The target is a response regulator receiver domain-containing protein from Bacteroidota: MKRKLNSILLVDDDPDDNFYHQIVINKMNMVNQIDIAANGIEALAYLKKEECVAPDIIFLDLNMPKMNGWEFLEEYKHLGISVKAKVLIVILTTSANPDDIKRAKEIEDVTGFETKPLTKELLREILEQHFQDYL

The starting binder is an antibody Fv: VH: EVQLVESGGGLVQPGGSLRLSCAASGFTDDDLYFHWVRQAPGKGLEWVASIYDDLGEIYYADSVKGRFTISADTSKNTAYLQMNSLRAEDTAVYYCARYDFDLYSSAFAYWGQGTLVTVSS VL: DIQMTQSPSSLSASVGDRVTITCRASQSIRNKLAWYQQKPGKAPKLLIYSASTLQSGVPSRFSGSRSGTDFTLTISSLQPEDFATYYCQQVYSPYLFTFGQGTKVEIK

A model of the two together, with the target as the first chain:
Amino acid sequence: MKRKLNSILLVDDDPDDNFYHQIVINKMNMVNQIDIAANGIEALAYLKKEECVAPDIIFLDLNMPKMNGWEFLEEYKHLGISVKAKVLIVILTTSANPDDIKRAKEIEDVTGFETKPLTKELLREILEQHFQDYL
Amino acid sequence: EVQLVESGGGLVQPGGSLRLSCAASGFTDDDLYFHWVRQAPGKGLEWVASIYDDLGEIYYADSVKGRFTISADTSKNTAYLQMNSLRAEDTAVYYCARYDFDLYSSAFAYWGQGTLVTVSS
Amino acid sequence: DIQMTQSPSSLSASVGDRVTITCRASQSIRNKLAWYQQKPGKAPKLLIYSASTLQSGVPSRFSGSRSGTDFTLTISSLQPEDFATYYCQQVYSPYLFTFGQGTKVEIK
């Protein structure tokens, strides 16, 4: 890549998925920093930090304790433009439920809906579609 | 084809040291992700240590923390297990293992044949 | 810490028998469980990962299933080469891997 992404935020309570996904992303040598939030509450706290530079991509799991992915998206829509302006949200979940896919397409803040696992091929597609100037 | 080859086992007195090696070959990338698993004679499998070199992360089982050190050498595609302050209960066959990235699972898909460490006075 | 309780510790069976081995996790590990076969003097061999996915080259008589925190390895029709020790392993926590105690399958 000519230019690396600044950061990616993984929002997922599954430690094995977070661990595996960090390895996949690092193998692509595509980003300077990967951060993890274990649920929607932690993700919102991350985004609301005074010193936060918004991540380039959020990979959002739907099924999490305390605040699930849908509840996170409801709160996320009320965040200010300075937080949201450059963030790509991709739902990444174990379910390919047609109702969930339809619901995700109706949410303006959501860019994509994908099933686990996060693969090198999926990451390459995201870079080609949304970060072509970085290639 | 993927191969893992352990070496460095042997007979050592309690309180002694040994260094095990695990040489990897046939991987499609240079990632140094290694696990050490041991099996005492007639006993089950016990995870010992893991290194995820490109993440800068290392983990140990409580039974070996402070005595064992795992490391990796990228230029040789080799992991090491430095075992200090050895005890009789460390007597085991030591396997190195690695996951298969393409399975999208942390299960240990590849294993070496093991190297025997005997700690006896 | 995640404990894996495997049962039985041993069993005797005849060729052609259906064999069932169970493993219980002390907490939810989702589908993050692997099964291994080990023959005397040999390294373990991965049979099943992600609770129910068969590793390449493993015969279809092997299967895995999950019900909550209970996991089952089934051999539908035991063959002579299946006499071995079987281990489950949780891989839910990438910084602490736990094996079950093992199940020795012996010829009757």

H: and L: mark the binder's heavy and light chains, each numbered sequentially. Residues without a prefix belong to the target. All structures and outcomes here are computed, not measured.

The site centers on a helix running from Pro15 to Lys27, with a neighboring patch from Pro117 to Glu121. Asp13, Asp14, Asp16 and Asp17 make one end acidic, and there the light chain offers L:Arg30 and L:Lys32. The heavy chain covers the hydrophobic middle, including Phe19, Tyr20 and Ile23, and pairs H:Asp29 and H:Asp31 with Lys27. Each mutant is compared with its parent, the best design so far.

## Mutant 1

L:Pro94→Ile is predicted to be binding-neutral. The proline, in CDR-L3, rests against Pro15 and Phe19. Isoleucine keeps Phe19 and trades Pro15 for Asp16. Elsewhere, H:Tyr33 and H:Tyr99 gain contact with Phe19, while the heavy chain loses packing on Thr119 and Lys120. These changes appear to cancel, and the parent is kept.

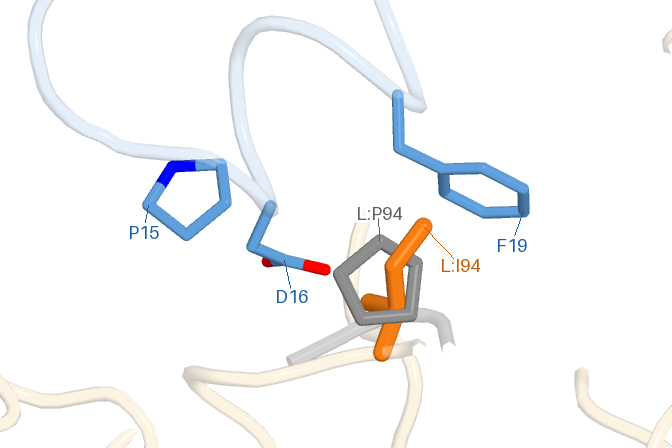
L:Pro94→Ile beside Pro15, Asp16 and Phe19, with the old side chain gray, the new one orange and target residues blue. Throughout, dashed lines are the polar contacts of just the one model drawn; only those that persist from model to model count as bonds in the text.

## Mutant 2

For L:Pro94→Phe, we would expect binding far weaker than the parent's. No reliable complex is modelled. Since isoleucine is tolerated, losing proline is unlikely to be the cause. More probably, the space beside Pro15 and Phe19 cannot hold an aromatic ring.

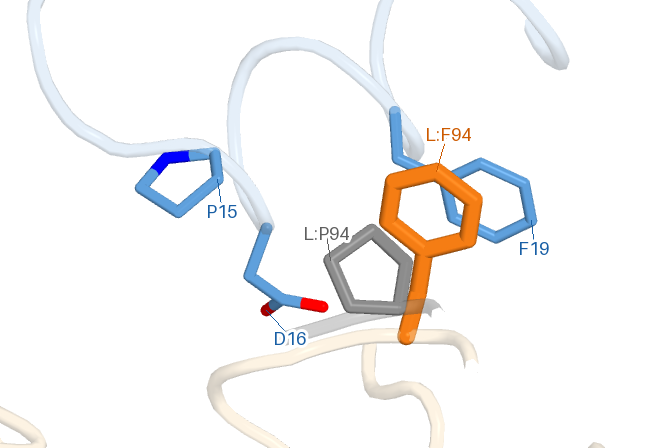
L:Pro94→Phe with Pro15, Asp16 and Phe19.

## Mutant 3

It would seem that H:Tyr33→Trp + H:Tyr104→Gln + H:Ser106→Lys + L:Tyr92→Lys leaves predicted affinity much lower. The binder's placement becomes uncertain. In the parent, H:Tyr33 touches Ile23, H:Tyr104 lies across Tyr20, Pro117 and Thr119, H:Ser106 hydrogen-bonds to Asp16, and L:Tyr92 covers Pro15. Lysines might suit the acidic end, but two packing rings are lost and a third grows. No single mutation can be blamed.

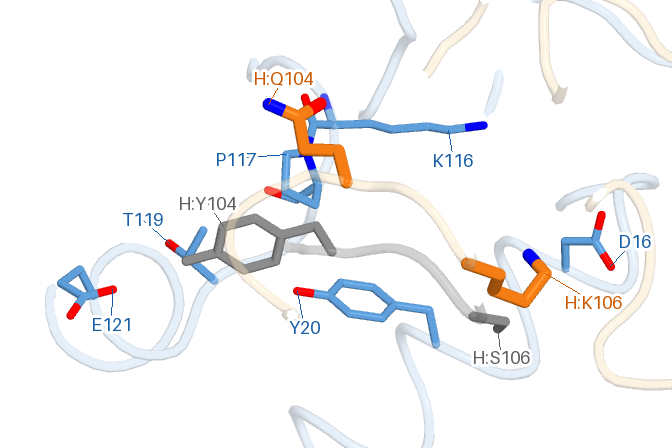
H:Tyr104→Gln + H:Ser106→Lys with Asp16, Tyr20, Pro117 and Thr119.

## Mutant 4

If L:Lys32→Arg is made, the binder is predicted to bind far worse. This CDR-L1 lysine forms salt bridges with Asp14, Asp16 and Asp17. Arginine preserves the charge, yet yields no dependable model of the complex. Lysine's compact ammonium group probably fits among the carboxylates in a way that a broad, flat guanidinium cannot.

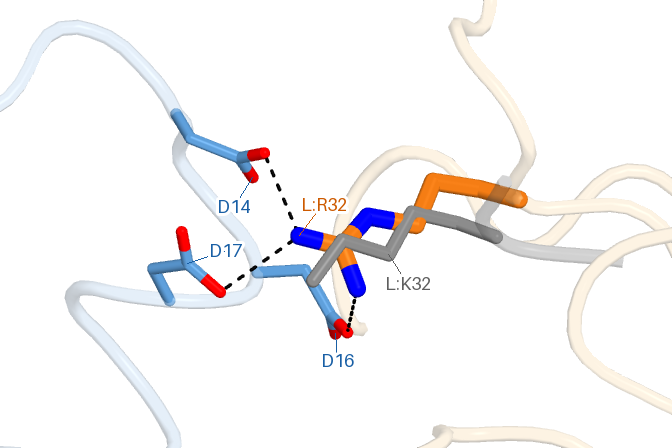
L:Lys32→Arg with Asp14, Asp16 and Asp17.

## Mutant 5

H:Tyr33→Arg + H:Tyr99→Arg + H:Phe101→Leu + L:Tyr92→Val, placed in the parent, shifts computed binding very unfavorably. No convincing pose emerges. The three heavy-chain rings all touch Ile23 in the parent, and H:Phe101 also reaches Tyr20, Val24, Lys27 and Lys120. Putting charges against this hydrophobic surface is plausibly costly, although the smaller side chains at H:101 and L:92 may contribute.

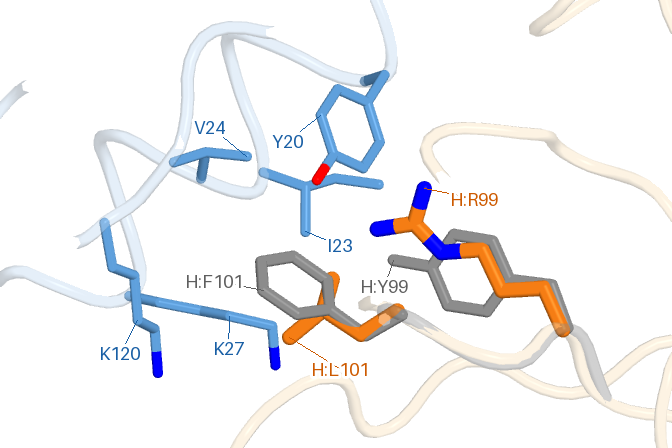
H:Phe101→Leu + H:Tyr99→Arg, laid onto the parent's pose, with Tyr20, Ile23, Val24, Lys27 and Lys120.

## Mutant 6

In CDR-H2 and CDR-L1, H:Leu55→Glu + L:Lys32→Asn greatly weakens predicted binding. The model cannot place this binder with confidence. Glutamate puts a charge where leucine lay against Phe19, and asparagine cannot form the lysine's salt bridges. Either could account for the loss.

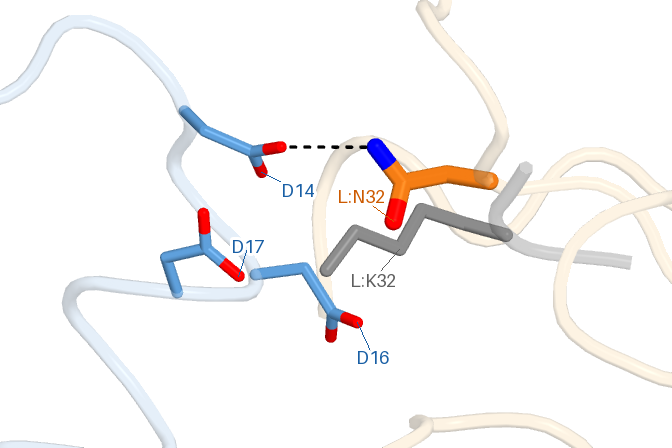
L:Lys32→Asn with Asp14, Asp16 and Asp17.

## Mutant 7

H:Tyr33→Leu is a large predicted gain for binding. Leucine at this CDR-H1 position touches Ile23, as tyrosine did, and H:Tyr99 now packs against Phe19. A smaller aliphatic side chain may let the neighboring loops settle more closely on the helix. This mutant becomes the parent.

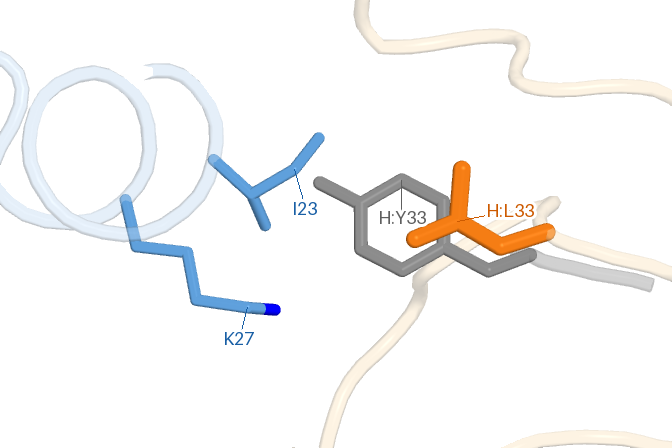
H:Tyr33→Leu with Ile23 and Lys27.

## Mutant 8

For L:Val91→Ile + L:Phe97→Tyr, we would expect binding stronger than the parent's. Both positions lie in CDR-L3. L:91 only grazes Asp16, and L:97 makes no lasting target contact, before or after. Direct contacts therefore do not explain the gain, which might reflect better support of the loop. Both mutations are carried forward.

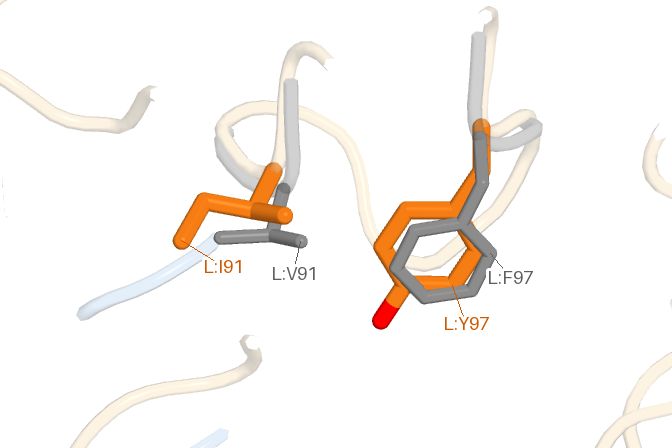
L:Val91→Ile + L:Phe97→Tyr, with no target residue close enough to draw.

## Mutant 9

H:Asp31→Ser + H:Tyr104→Met + H:Ser106→Glu + L:Arg30→Tyr appears to leave predicted affinity far lower. No trustworthy pose is found. The mutations remove the salt bridge from H:Asp31 to Lys27, those from L:Arg30 to Asp13 and Asp61, and the ring covering Tyr20, Val24, Pro117 and Thr119. Glutamate also replaces a hydrogen-bond partner of Asp16 and may repel it. The separate costs are unknown.

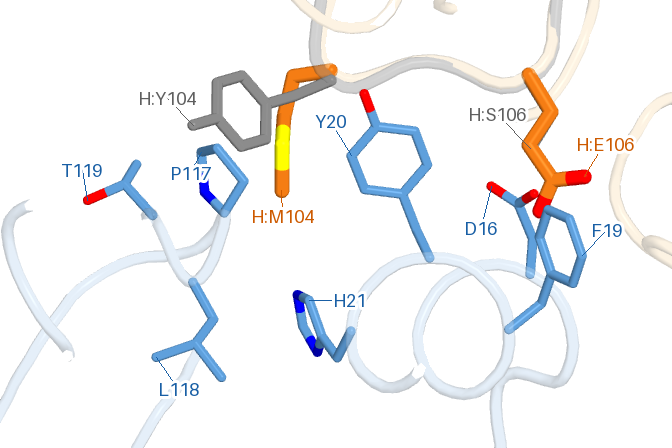
H:Tyr104→Met + H:Ser106→Glu, laid onto the parent's pose, with Asp16, Tyr20, Pro117 and Thr119.

## Mutant 10

With H:Phe101→Leu + L:Ile91→Leu + L:Pro94→Val + L:Tyr95→Ser, the binder is expected to bind worse. H:Leu101 keeps Tyr20 and Lys27 and reaches Lys120, but gives up Ile23, which H:Tyr99 picks up. L:Val94 trades Pro15 for Asp16, L:Ser95 loses a faint touch on Pro15, and L:91 remains peripheral. The backbone hydrogen bond between L:Tyr92 and Asp16 also disappears, so a disturbed CDR-L3 may matter as much as the missing ring at H:101.

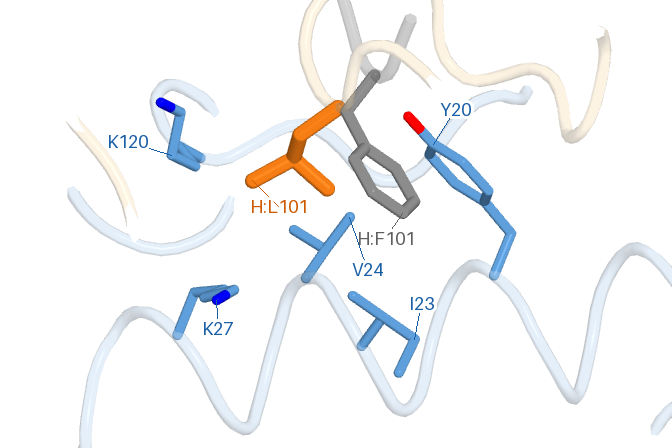
H:Phe101→Leu with Tyr20, Ile23, Val24, Lys27 and Lys120.

## Mutant 11

Introducing H:Asp100→Thr + H:Phe101→Tyr + L:Tyr92→Leu + L:Tyr95→His shifts modelled binding sharply for the worse. The complex is no longer reliably predicted. H:Asp100 and L:Tyr95 only brush the target in the parent, whereas H:Phe101 sits against Tyr20, Ile23 and Lys27, and L:Tyr92 covers Asp14 and Pro15. An added hydroxyl at H:101 or the lost ring at L:92 is a reasonable suspect, but neither is tested alone.

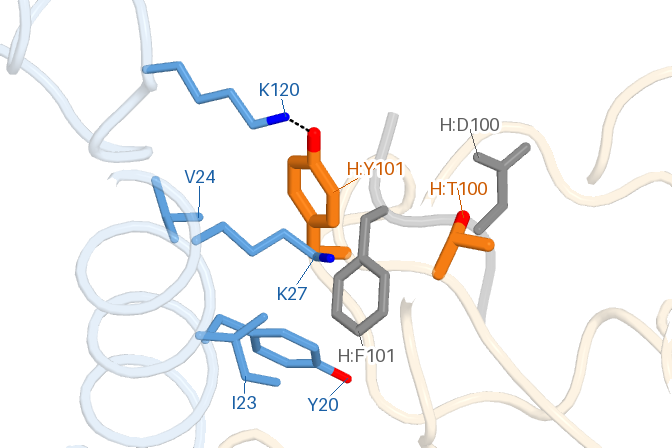
H:Phe101→Tyr + H:Asp100→Thr with Tyr20, Ile23, Val24 and Lys27.

## Mutant 12

In CDR-H2 and CDR-H3, H:Tyr52→Met + H:Ser105→Met markedly weakens predicted binding. The pose is left in doubt. One methionine replaces a ring that packs on Phe19, and the other replaces a small residue at the edge of Tyr20. Lost packing, new crowding or both could be responsible.

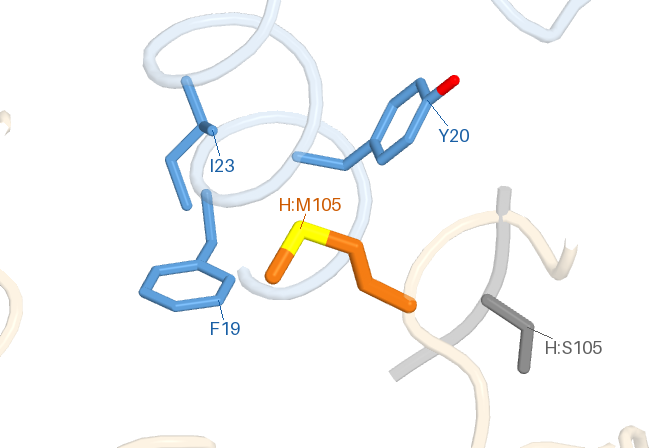
H:Ser105→Met with Phe19, Tyr20 and Ile23.

## Mutant 13

H:Leu55→Met + H:Tyr99→Glu is a large predicted loss for binding. Methionine keeps the leucine's contacts with Phe19, Gln22 and Ile23. Glutamate, however, loses the tyrosine's packing on Phe19 and finds no steady partner. This points toward H:99, where a charge is probably ill suited to the hydrophobic surroundings, though the methionine is not cleared.

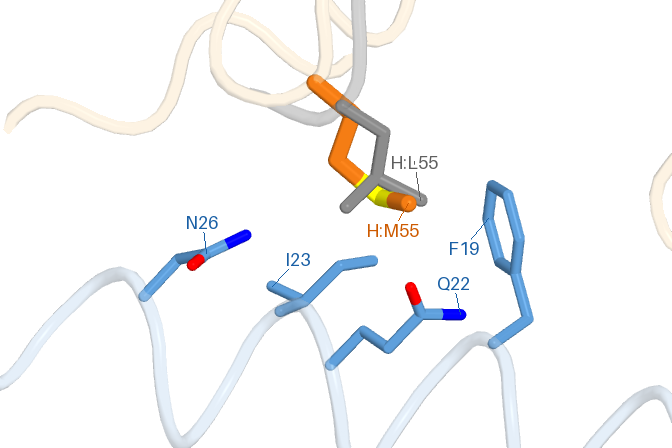
H:Leu55→Met with Phe19, Gln22, Ile23 and Asn26.

## Mutant 14

For H:Leu55→Phe + H:Leu103→Ile, we would expect binding weaker than the parent's. Phenylalanine meets the same Phe19, Gln22 and Ile23 as leucine, so its bulk brings no new partner. H:103 loses only a glancing contact with Tyr20. These small differences do not clearly explain the decline.

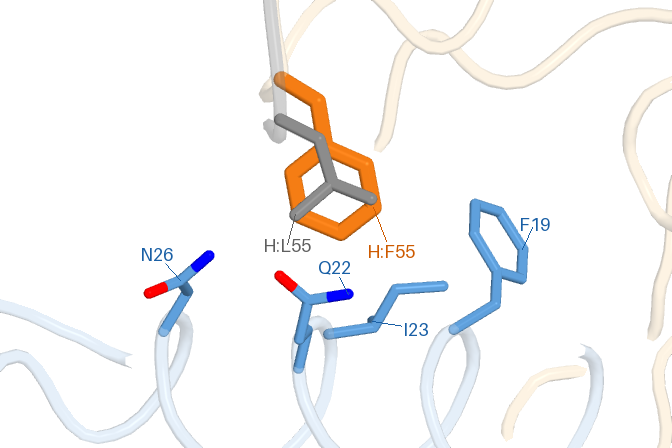
H:Leu55→Phe with Phe19, Gln22, Ile23 and Asn26.

## Mutant 15

It would seem that H:Leu32→Phe + H:Glu57→Phe + H:Ser105→Thr + L:Arg30→Asn leaves predicted affinity higher. H:Glu57 had no steady target contact, but phenylalanine there packs against Phe19 and Gln22. Its CDR-H2 neighbors release Phe19, with H:Tyr52 gaining Ile23 and H:Leu55 gaining Asn26. H:Tyr99 also reaches Ile23.

L:Asn30 hydrogen-bonds to Asp14. It gives up the arginine's salt bridges to Asp13 and Asp61 and hydrogen bond to the Asn63 backbone, but also removes a positive charge near Lys116. H:32 stays off the target, and H:105 still only skims Tyr20. Wider hydrophobic coverage and less repulsion may both help, though the credit cannot be divided. All four mutations are kept.

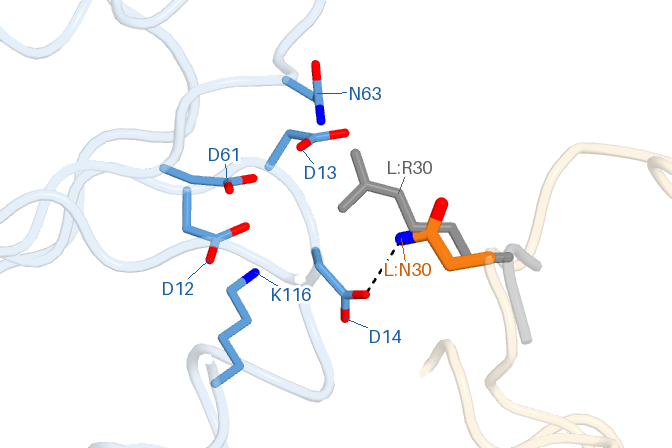
L:Arg30→Asn with Asp13, Asp14, Asp61, Asn63 and Lys116.

## The final design

Mutant 15 is the best design overall: VH: EVQLVESGGGLVQPGGSLRLSCAASGFTDDDFLFHWVRQAPGKGLEWVASIYDDLGFIYYADSVKGRFTISADTSKNTAYLQMNSLRAEDTAVYYCARYDFDLYTSAFAYWGQGTLVTVSS VL: DIQMTQSPSSLSASVGDRVTITCRASQSINNKLAWYQQKPGKAPKLLIYSASTLQSGVPSRFSGSRSGTDFTLTISSLQPEDFATYYCQQIYSPYLYTFGQGTKVEIK

It carries the mutations of mutants 7, 8 and 15. Its interface is modelled with confidence, and its predicted binding is far stronger than the starting design's.

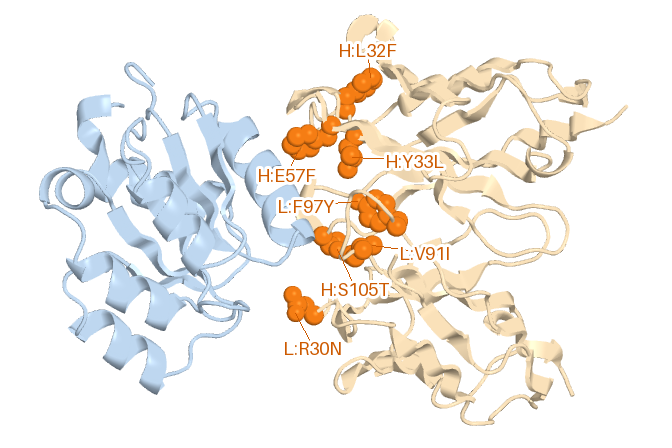
The whole final complex, with the target pale blue, the binder pale orange and side chains that differ from the start as orange spheres.

## What the target favors

Along the helix, the predictions favor hydrophobic side chains of well-matched size. H:Leu33, which ends up against Phe19, is the one improvement traced to a single mutation. H:Tyr52, H:Leu55, H:Phe57 and H:Tyr99 share Phe19, Tyr20, Gln22, Ile23 and Asn26 among them. H:Phe101 spans Tyr20 to Lys27, and H:Tyr104 extends the interface to Pro117 and Thr119.

At the acidic end, the predictions favor lysine specifically at L:32, facing Asp14, Asp16 and Asp17. Nearby, the best design keeps the small hydrogen-bonding H:Ser106 and the ring and backbone hydrogen bond of L:Tyr92, and it accepts a neutral asparagine at L:30. Proline or isoleucine suits L:94. At the helix's other end, H:Asp31 pairs with Lys27.

The clearest things to avoid are arginine at L:32 and phenylalanine at L:94. The combined mutants also argue, less directly, against charges at H:33, H:55 and H:99, and against replacing the rings at H:101, H:104 and L:92.